# Mutating a minibinder against a polymerase/histidinol phosphatase domain protein

The target was a bacterial polymerase/histidinol phosphatase N-terminal domain-containing protein.

Target sequence: MEAKLVDLHIHSTCSDGYFTPEELVEKALQADLVAIAIADHDNVDAIATAQKIGAEKGLEVIAGVELSTQWYQYYDMHLLGYGFDPECPYLNRELSEFQDFRAGRNRQIIDRVNQKLAEEGREPIDPDAVRRLADGTIGRPHIAQALREGGYVEDNEEAFNRYLVPCNVPKRYFPVDDAIKLIQQSGGIAVLAHPPYITRERRLLEKLVAELVGLGLDGIEVYNNGSNMEDTDWLIKLARKHGLIITGGSDFHGDPGSNIEIGSGFRGMKIPYSCVDEIKSALHRRQQERV

Starting binder sequence: MRLSRAEAERILREAYPAVARRSGLGDEFRERAEEFLRRYSDEELRAIAEALEELLEDPRAVAEAFEDGPVPAGQRRFFVETFAEEARRRLE

Predicted structure:
Amino acid sequence: MEAKLVDLHIHSTCSDGYFTPEELVEKALQADLVAIAIADHDNVDAIATAQKIGAEKGLEVIAGVELSTQWYQYYDMHLLGYGFDPECPYLNRELSEFQDFRAGRNRQIIDRVNQKLAEEGREPIDPDAVRRLADGTIGRPHIAQALREGGYVEDNEEAFNRYLVPCNVPKRYFPVDDAIKLIQQSGGIAVLAHPPYITRERRLLEKLVAELVGLGLDGIEVYNNGSNMEDTDWLIKLARKHGLIITGGSDFHGDPGSNIEIGSGFRGMKIPYSCVDEIKSALHRRQQERV
Amino acid sequence: MRLSRAEAERILREAYPAVARRSGLGDEFRERAEEFLRRYSDEELRAIAEALEELLEDPRAVAEAFEDGPVPAGQRRFFVETFAEEARRRLE
Repeated sequence: MEAKLVDLHIHSTCSDGYFTPEELVEKALQADLVAIAIADHDNVDAIATAQKIGAEKGLEVIAGVELSTQWYQYYDMHLLGYGFDPECPYLNRELSEFQDFRAGRNRQIIDRVNQKLAEEGREPIDPDAVRRLADGTIGRPHIAQALREGGYVEDNEEAFNRYLVPCNVPKRYFPVDDAIKLIQQSGGIAVLAHPPYITRERRLLEKLVAELVGLGLDGIEVYNNGSNMEDTDWLIKLARKHGLIITGGSDFHGDPGSNIEIGSGFRGMKIPYSCVDEIKSALHRRQQERV
Repeated sequence: MRLSRAEAERILREAYPAVARRSGLGDEFRERAEEFLRRYSDEELRAIAEALEELLEDPRAVAEAFEDGPVPAGQRRFFVETFAEEARRRLE
């Protein structure tokens, strides 16, 4: 019997991927995948298009999202959501507010720097000059460069210590418990993405996973690019110990120069359709609990 | 010798394309990190390790490092930890 393979963690142009939802469906079919999930960063806009085209072409497309979370010392910890209602008003409102905060952060930092400069009797830096220094996404290093080139500081260390650290606007992350609830209240299940990227220390990761189980975590992404065969076996045992479902994904973005391939990641991983069966079973169980 | 946080981040920013982007984060990643670090003396490696270890004590700073790329969101702590460990391993 032919193995049915899937990829439940890919990114589109709706976040930081290089291919449209339409192109991802075609690539998945060319790779002989039978199911996918587009799990864009903090964004669900790809889902409706991908599901429509998938249905027309015989590819199962599961609703997916990858939320940016934080929990104690673990910043930018990623949480996958599967099978939620992408048109849920609560979900869309929370994502819109999150996206708006992040889009405005660098301008808010510049405003705080300029307020501090004014308090020091100095002329403001020009936001347009900062934008011109960035050949793409504006970040704090570009603000530091503008401060240095404008003669406000001697070097990057002074720029950060005097202005950028005290004037920082922290990146927003969902608290992981809120993220789990958001996904579940939208009808989905919550899965911890690529666990080895959180910490390389297995004892700390095991403690974290146990804690997240207590917060309602449904699964972990066992098949991921950060895991060799030994790590994969360990994660399978960890998932089974806690009654967590097992998922997998390549984290495909398609950027030029990357060797990550849709469906197989760096190392020819094989993500079995049983991951989809586990998602469906978990969704069903949660629906029964609500009734 | 002492490196600033910004200098340590710049070194890692330079390393990422050679070490991780094409080859992944498994066993080859450690070997490529070791190879990259051979360009530094023991004194320089100690300074690098100390700066990275100091950065790791500030988890928000780790997550916000590399805002202009190339290290993707979600991989930054793992990348910094690995380089600090490989630098220390050579010094031992």

All structures and binding effects here were computed, not measured, and would need experiments to confirm them.

## Glu81Ala

In the prediction, Glu81Ala seemed to hurt binding. Glu81, in binder helix 5, had only grazed target Thr199 and Arg200, and alanine made no lasting contact. Binder Phe78 also came away from target Tyr197, so the cost may have been partly indirect. The starting design remained the incumbent.

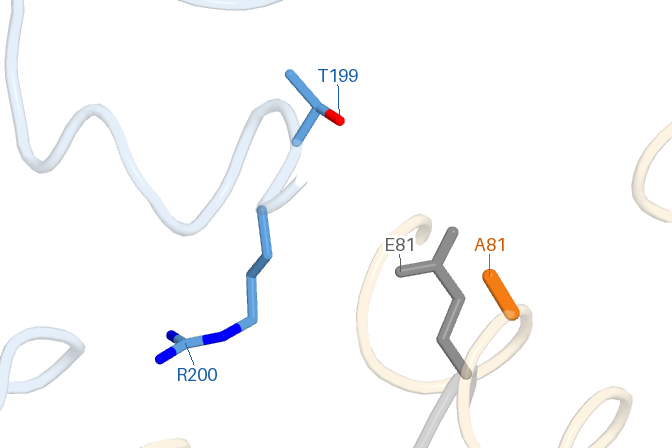
Glu81Ala, with the old side chain in gray, the new one in orange, and target Thr199 and Arg200 in blue. The close-ups each come from a single predicted structure, whose polar contacts are dashed; a bond that most other predictions lack is treated as absent in the text.

## Leu25Phe

Predicted binding improved with Leu25Phe. The leucine, in a binder loop, had rested against target Tyr197, whereas phenylalanine only brushed Tyr197 and Arg267. Nearby, binder Arg22 gained a backbone-to-backbone hydrogen bond with target Asn259, and binder Arg30 no longer sat near the like charge of target Arg200. The larger ring may have helped by resettling the loop. This mutant became the incumbent.

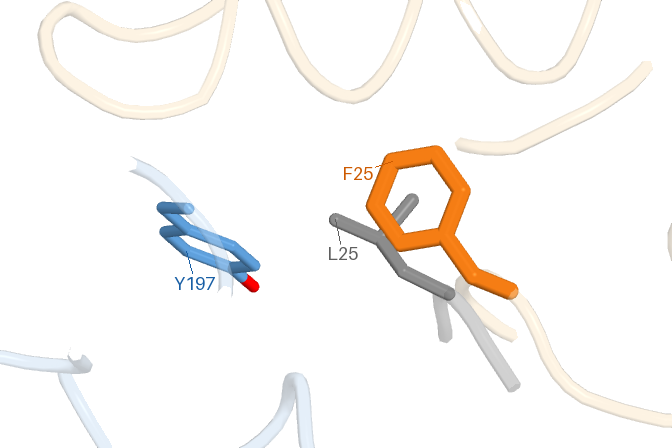
Leu25Phe with target Tyr197.

## Glu81Val

What Glu81Val did, basically, was leave predicted binding as it was. Both side chains made only glancing contact with target Arg200, suggesting that the negative charge was dispensable. Valine may have supplied bulk that alanine lacked, although the two were tried on different incumbents. The mutation was not kept.

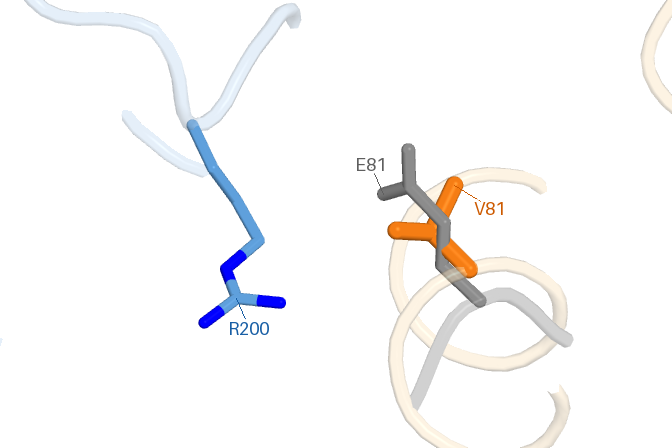
Glu81Val with target Arg200.

## Glu67Tyr

Next to the incumbent, the Glu67Tyr mutant was predicted to bind far worse. Glu67, in a binder loop, had formed salt bridges with target Arg105 and Arg140 and a hydrogen bond to the Arg140 backbone. Tyrosine instead lay against target Phe160 and Val165 and hydrogen-bonded to Asn161. Binder Glu64 also lost its bridge to Arg105. The new contacts apparently could not replace charge pairing in this basic patch, and Glu67 stayed.

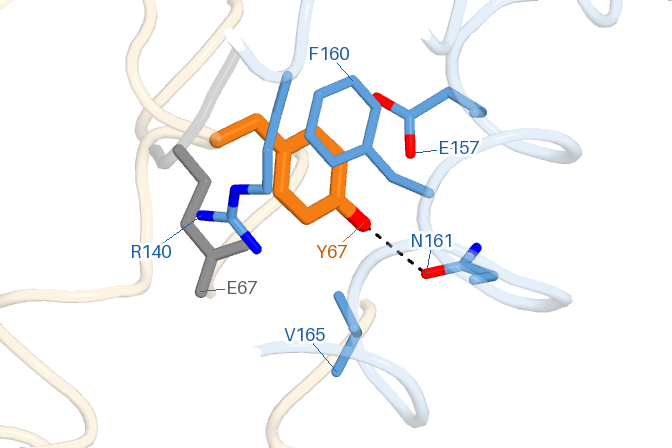
Glu67Tyr, with the old binder laid onto the new pose, near target Arg140, Phe160, Asn161 and Val165.

## Gln75Val

Gln75Val likely made the binder neither tighter nor looser in the model. Valine leaned on target Tyr197 as the loop glutamine had, so that contact seemed not to require an amide. Binder Arg22 lost its backbone pairing with target Asn259, while binder Glu81 replaced Thr82 against target Arg200. The incumbent was unchanged.

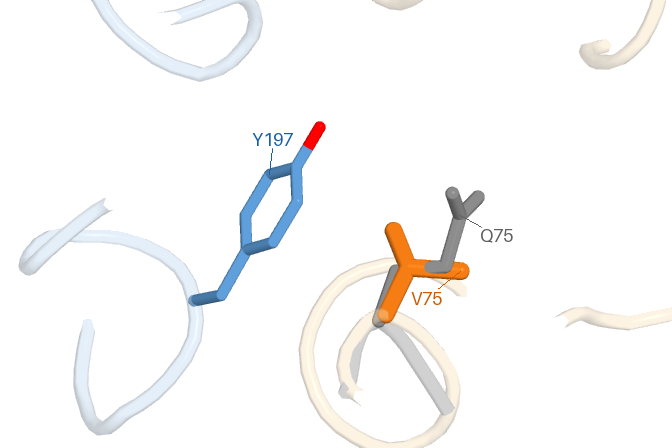
Gln75Val with target Tyr197.

## Glu64Leu

Glu64Leu appeared to weaken computed binding. From binder helix 4, the glutamate had made a salt bridge with target Arg105 and a hydrogen bond to the backbone of target Lys171. Leucine could offer neither and merely skimmed target Arg140 and Asn168. A hydrocarbon side chain probably suited these polar surroundings poorly, and Glu64 was retained.

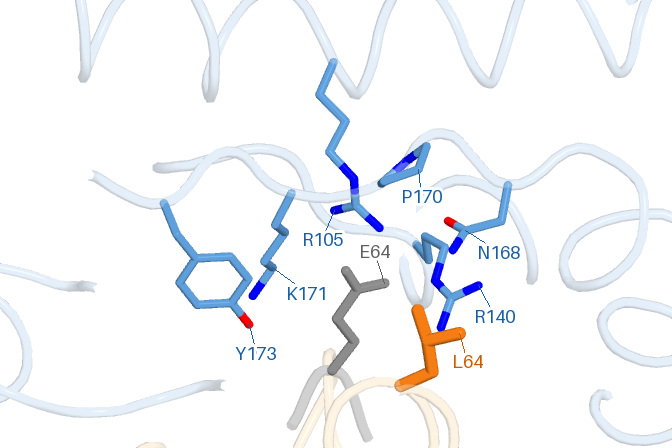
Glu64Leu with target Arg105, Arg140, Asn168 and Lys171.

## Pro59Val

Modelled binding worsened with Pro59Val. Proline, in binder helix 4, had sat against target Tyr75, and valine reached both Tyr75 and Gln73. Farther along the helix, however, binder Ala63 left Tyr75, and Glu64 lost its bonds to target Arg105 and Lys171. Proline's restricted backbone may have helped position the helix. It was kept.

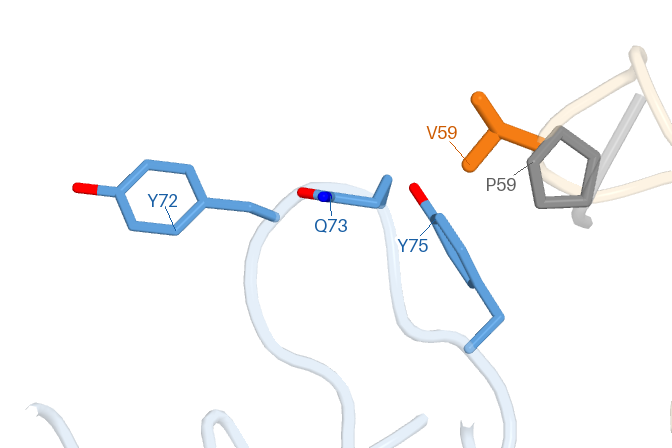
Pro59Val with target Tyr72, Gln73 and Tyr75.

## Gln75Asn

The effect of Gln75Asn was to reduce predicted binding sharply. The shorter amide still lay against target Tyr197. The backbone bond between binder Arg22 and target Asn259 disappeared, but valine had lost it too without penalty, so the contacts did not explain the drop. Gln75 stayed.

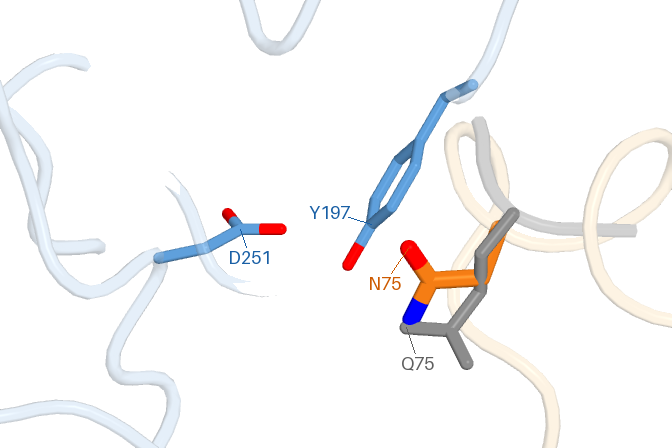
Gln75Asn with target Tyr197 and Asp251.

## Ala63Ile

Compared with the incumbent, the Ala63Ile mutant bound better in the prediction. Alanine, in binder helix 4, had contacted only target Tyr75, while isoleucine also reached Asp76, plausibly filling space that a methyl group left open. Elsewhere, the backbone of binder Phe25 gained a hydrogen bond to target Arg267, although binder Arg21 lost a salt bridge with target Asp255. This mutant, carrying Leu25Phe and Ala63Ile, became the incumbent.

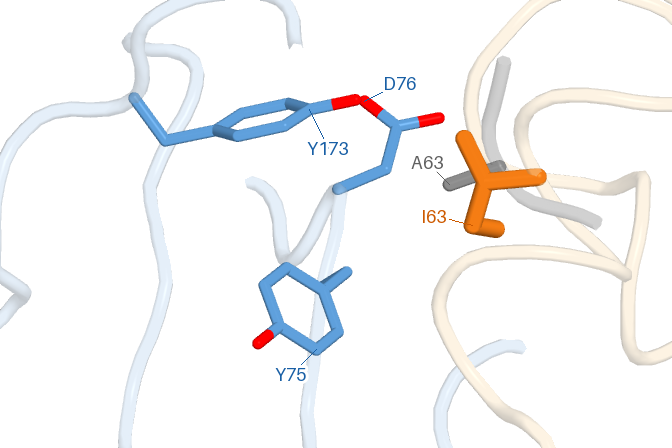
Ala63Ile with target Tyr75, Asp76 and Tyr173.

## Phe78Leu

Phe78Leu was predicted to make a much looser binder. The ring, in binder helix 5, had nestled among target Pro196, Tyr197, Arg200 and Gly226. Leucine held only Tyr197 and Arg200, and the backbone hydrogen bonds from binder Arg22 and Phe25 to the target also vanished. The site seemed to need a ring's breadth as well as hydrophobicity. Phe78 remained.

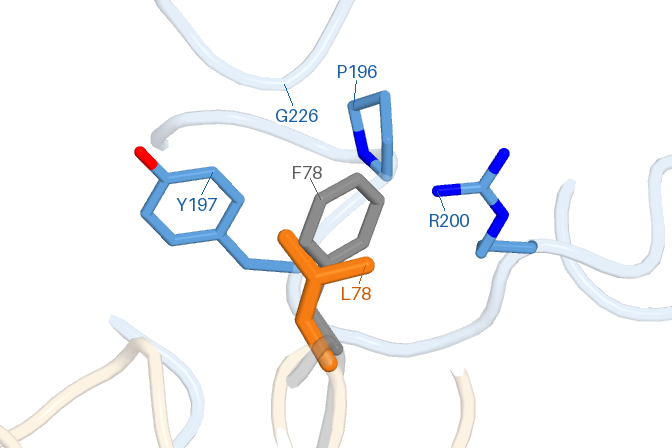
Phe78Leu with target Pro196, Tyr197, Arg200 and Gly226.

## Glu67Ile

Glu67Ile seemed to hurt modelled binding badly. Isoleucine rested against target Arg105 and Lys171 but could not form the glutamate's salt bridges with Arg105 and Arg140. Binder Ile63 also slipped off target Tyr75. With both an aromatic and an aliphatic replacement faring so poorly, the missing charge was the likeliest shared cause. The mutation was discarded.

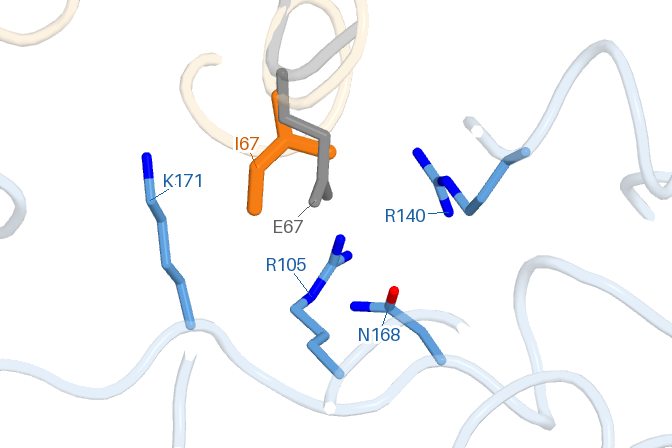
Glu67Ile with target Arg105, Arg140, Asn168 and Lys171.

## Ala20Arg

Computed binding fell steeply with Ala20Arg. Alanine, in binder helix 1, had lightly touched target Phe266, and arginine found no stable partner on the target. Binder Arg22 gained a salt bridge with target Asp255, but it and Phe25 lost their backbone bonds to target Asn259 and Arg267. The long, charged side chain may have displaced the adjoining loop. Ala20 was retained.

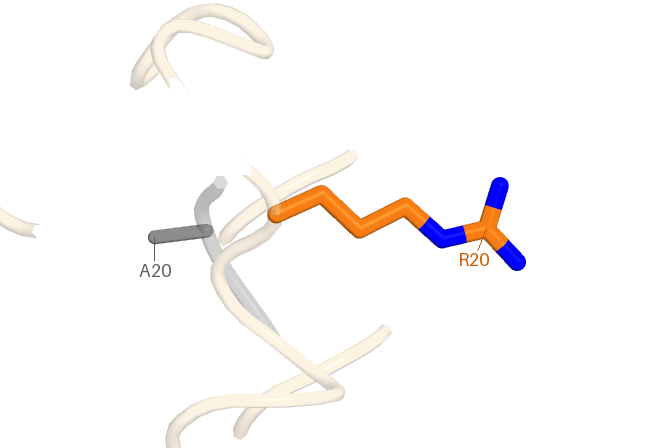
Ala20Arg, with the old binder laid onto the new pose and no target residue close enough to draw.

## Ile63Tyr

What Ile63Tyr did was lower predicted binding. Tyrosine contacted target Tyr75 and Asp76, as isoleucine had, while binder Arg76 came near the like charge of target Lys171. These contacts explained little, though the ring may have fitted less well than a compact, branched side chain. Ile63 stayed.

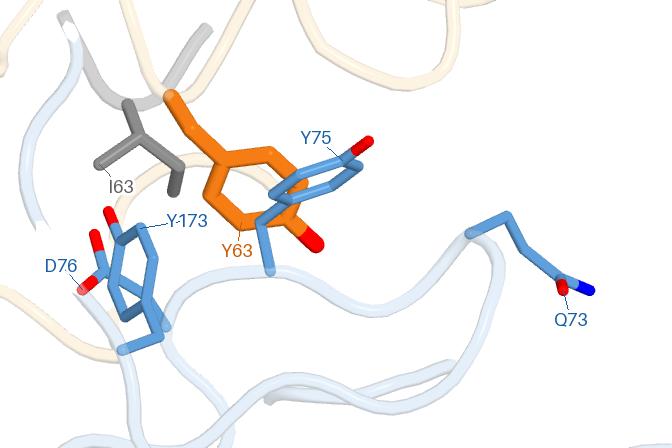
Ile63Tyr with target Gln73, Tyr75, Asp76 and Tyr173.

## Phe78Tyr

Beside the incumbent, the Phe78Tyr mutant was expected to bind about equally well. Tyrosine preserved the ring's packing against target Pro196, Tyr197 and Arg200, and exchanged its packing against Gly226 for a hydrogen bond to that residue's backbone. Together with the leucine result, this suggested that the ring mattered and the hydroxyl added little. The mutation was not carried forward.

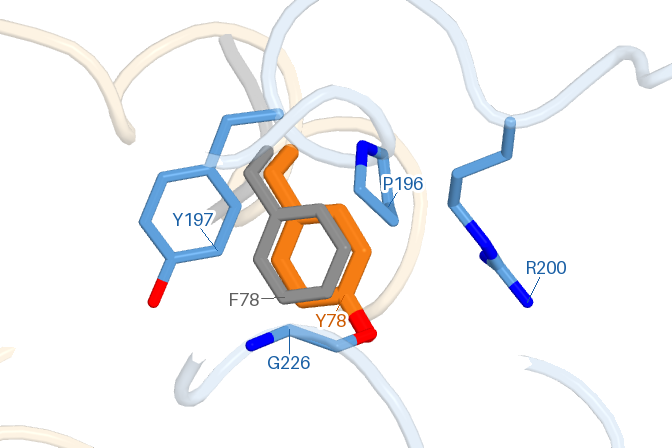
Phe78Tyr with target Pro196, Tyr197, Arg200 and Gly226.

## Leu25Phe with Ala63Ile

The best design carried Leu25Phe and Ala63Ile. It was predicted to bind far better than the starting design, and its interface was modelled with confidence.

Final binder sequence: MRLSRAEAERILREAYPAVARRSGFGDEFRERAEEFLRRYSDEELRAIAEALEELLEDPRAVIEAFEDGPVPAGQRRFFVETFAEEARRRLE

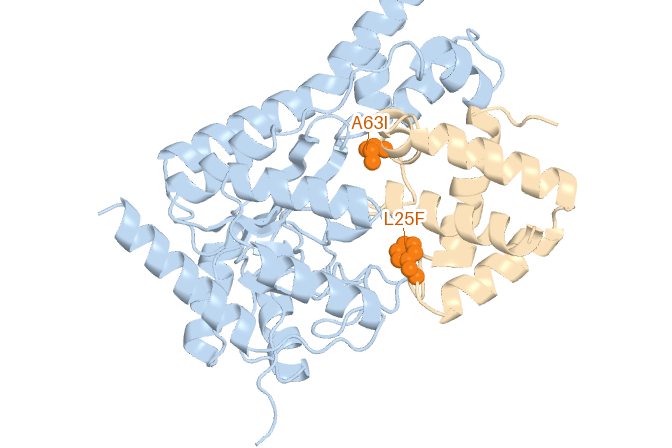
The final complex, with the target in pale blue, the binder in pale orange, and the Leu25Phe and Ala63Ile side chains as orange spheres.

The predictions favored an acidic side chain at binder position 67, paired with target Arg105 and Arg140, and an aromatic ring at binder position 78, lying against target Pro196, Tyr197 and Arg200. Along binder helix 4, they preferred proline at 59 and isoleucine at 63, both against target Tyr75. Glutamate also beat leucine at 64, although it was not among the final design's contacts.

In the loop after helix 1, the models favored phenylalanine over leucine at binder position 25, with the loop's backbone bonding to target Asn259 and Arg267. Binder position 75 accepted glutamine or valine, and position 81 glutamate or valine, though alanine there fared worse.

The changes to avoid most, given their predicted cost, were removing the charge at binder position 67, trading the ring at 78 for leucine, shortening Gln75 to asparagine, and putting arginine in place of the small Ala20.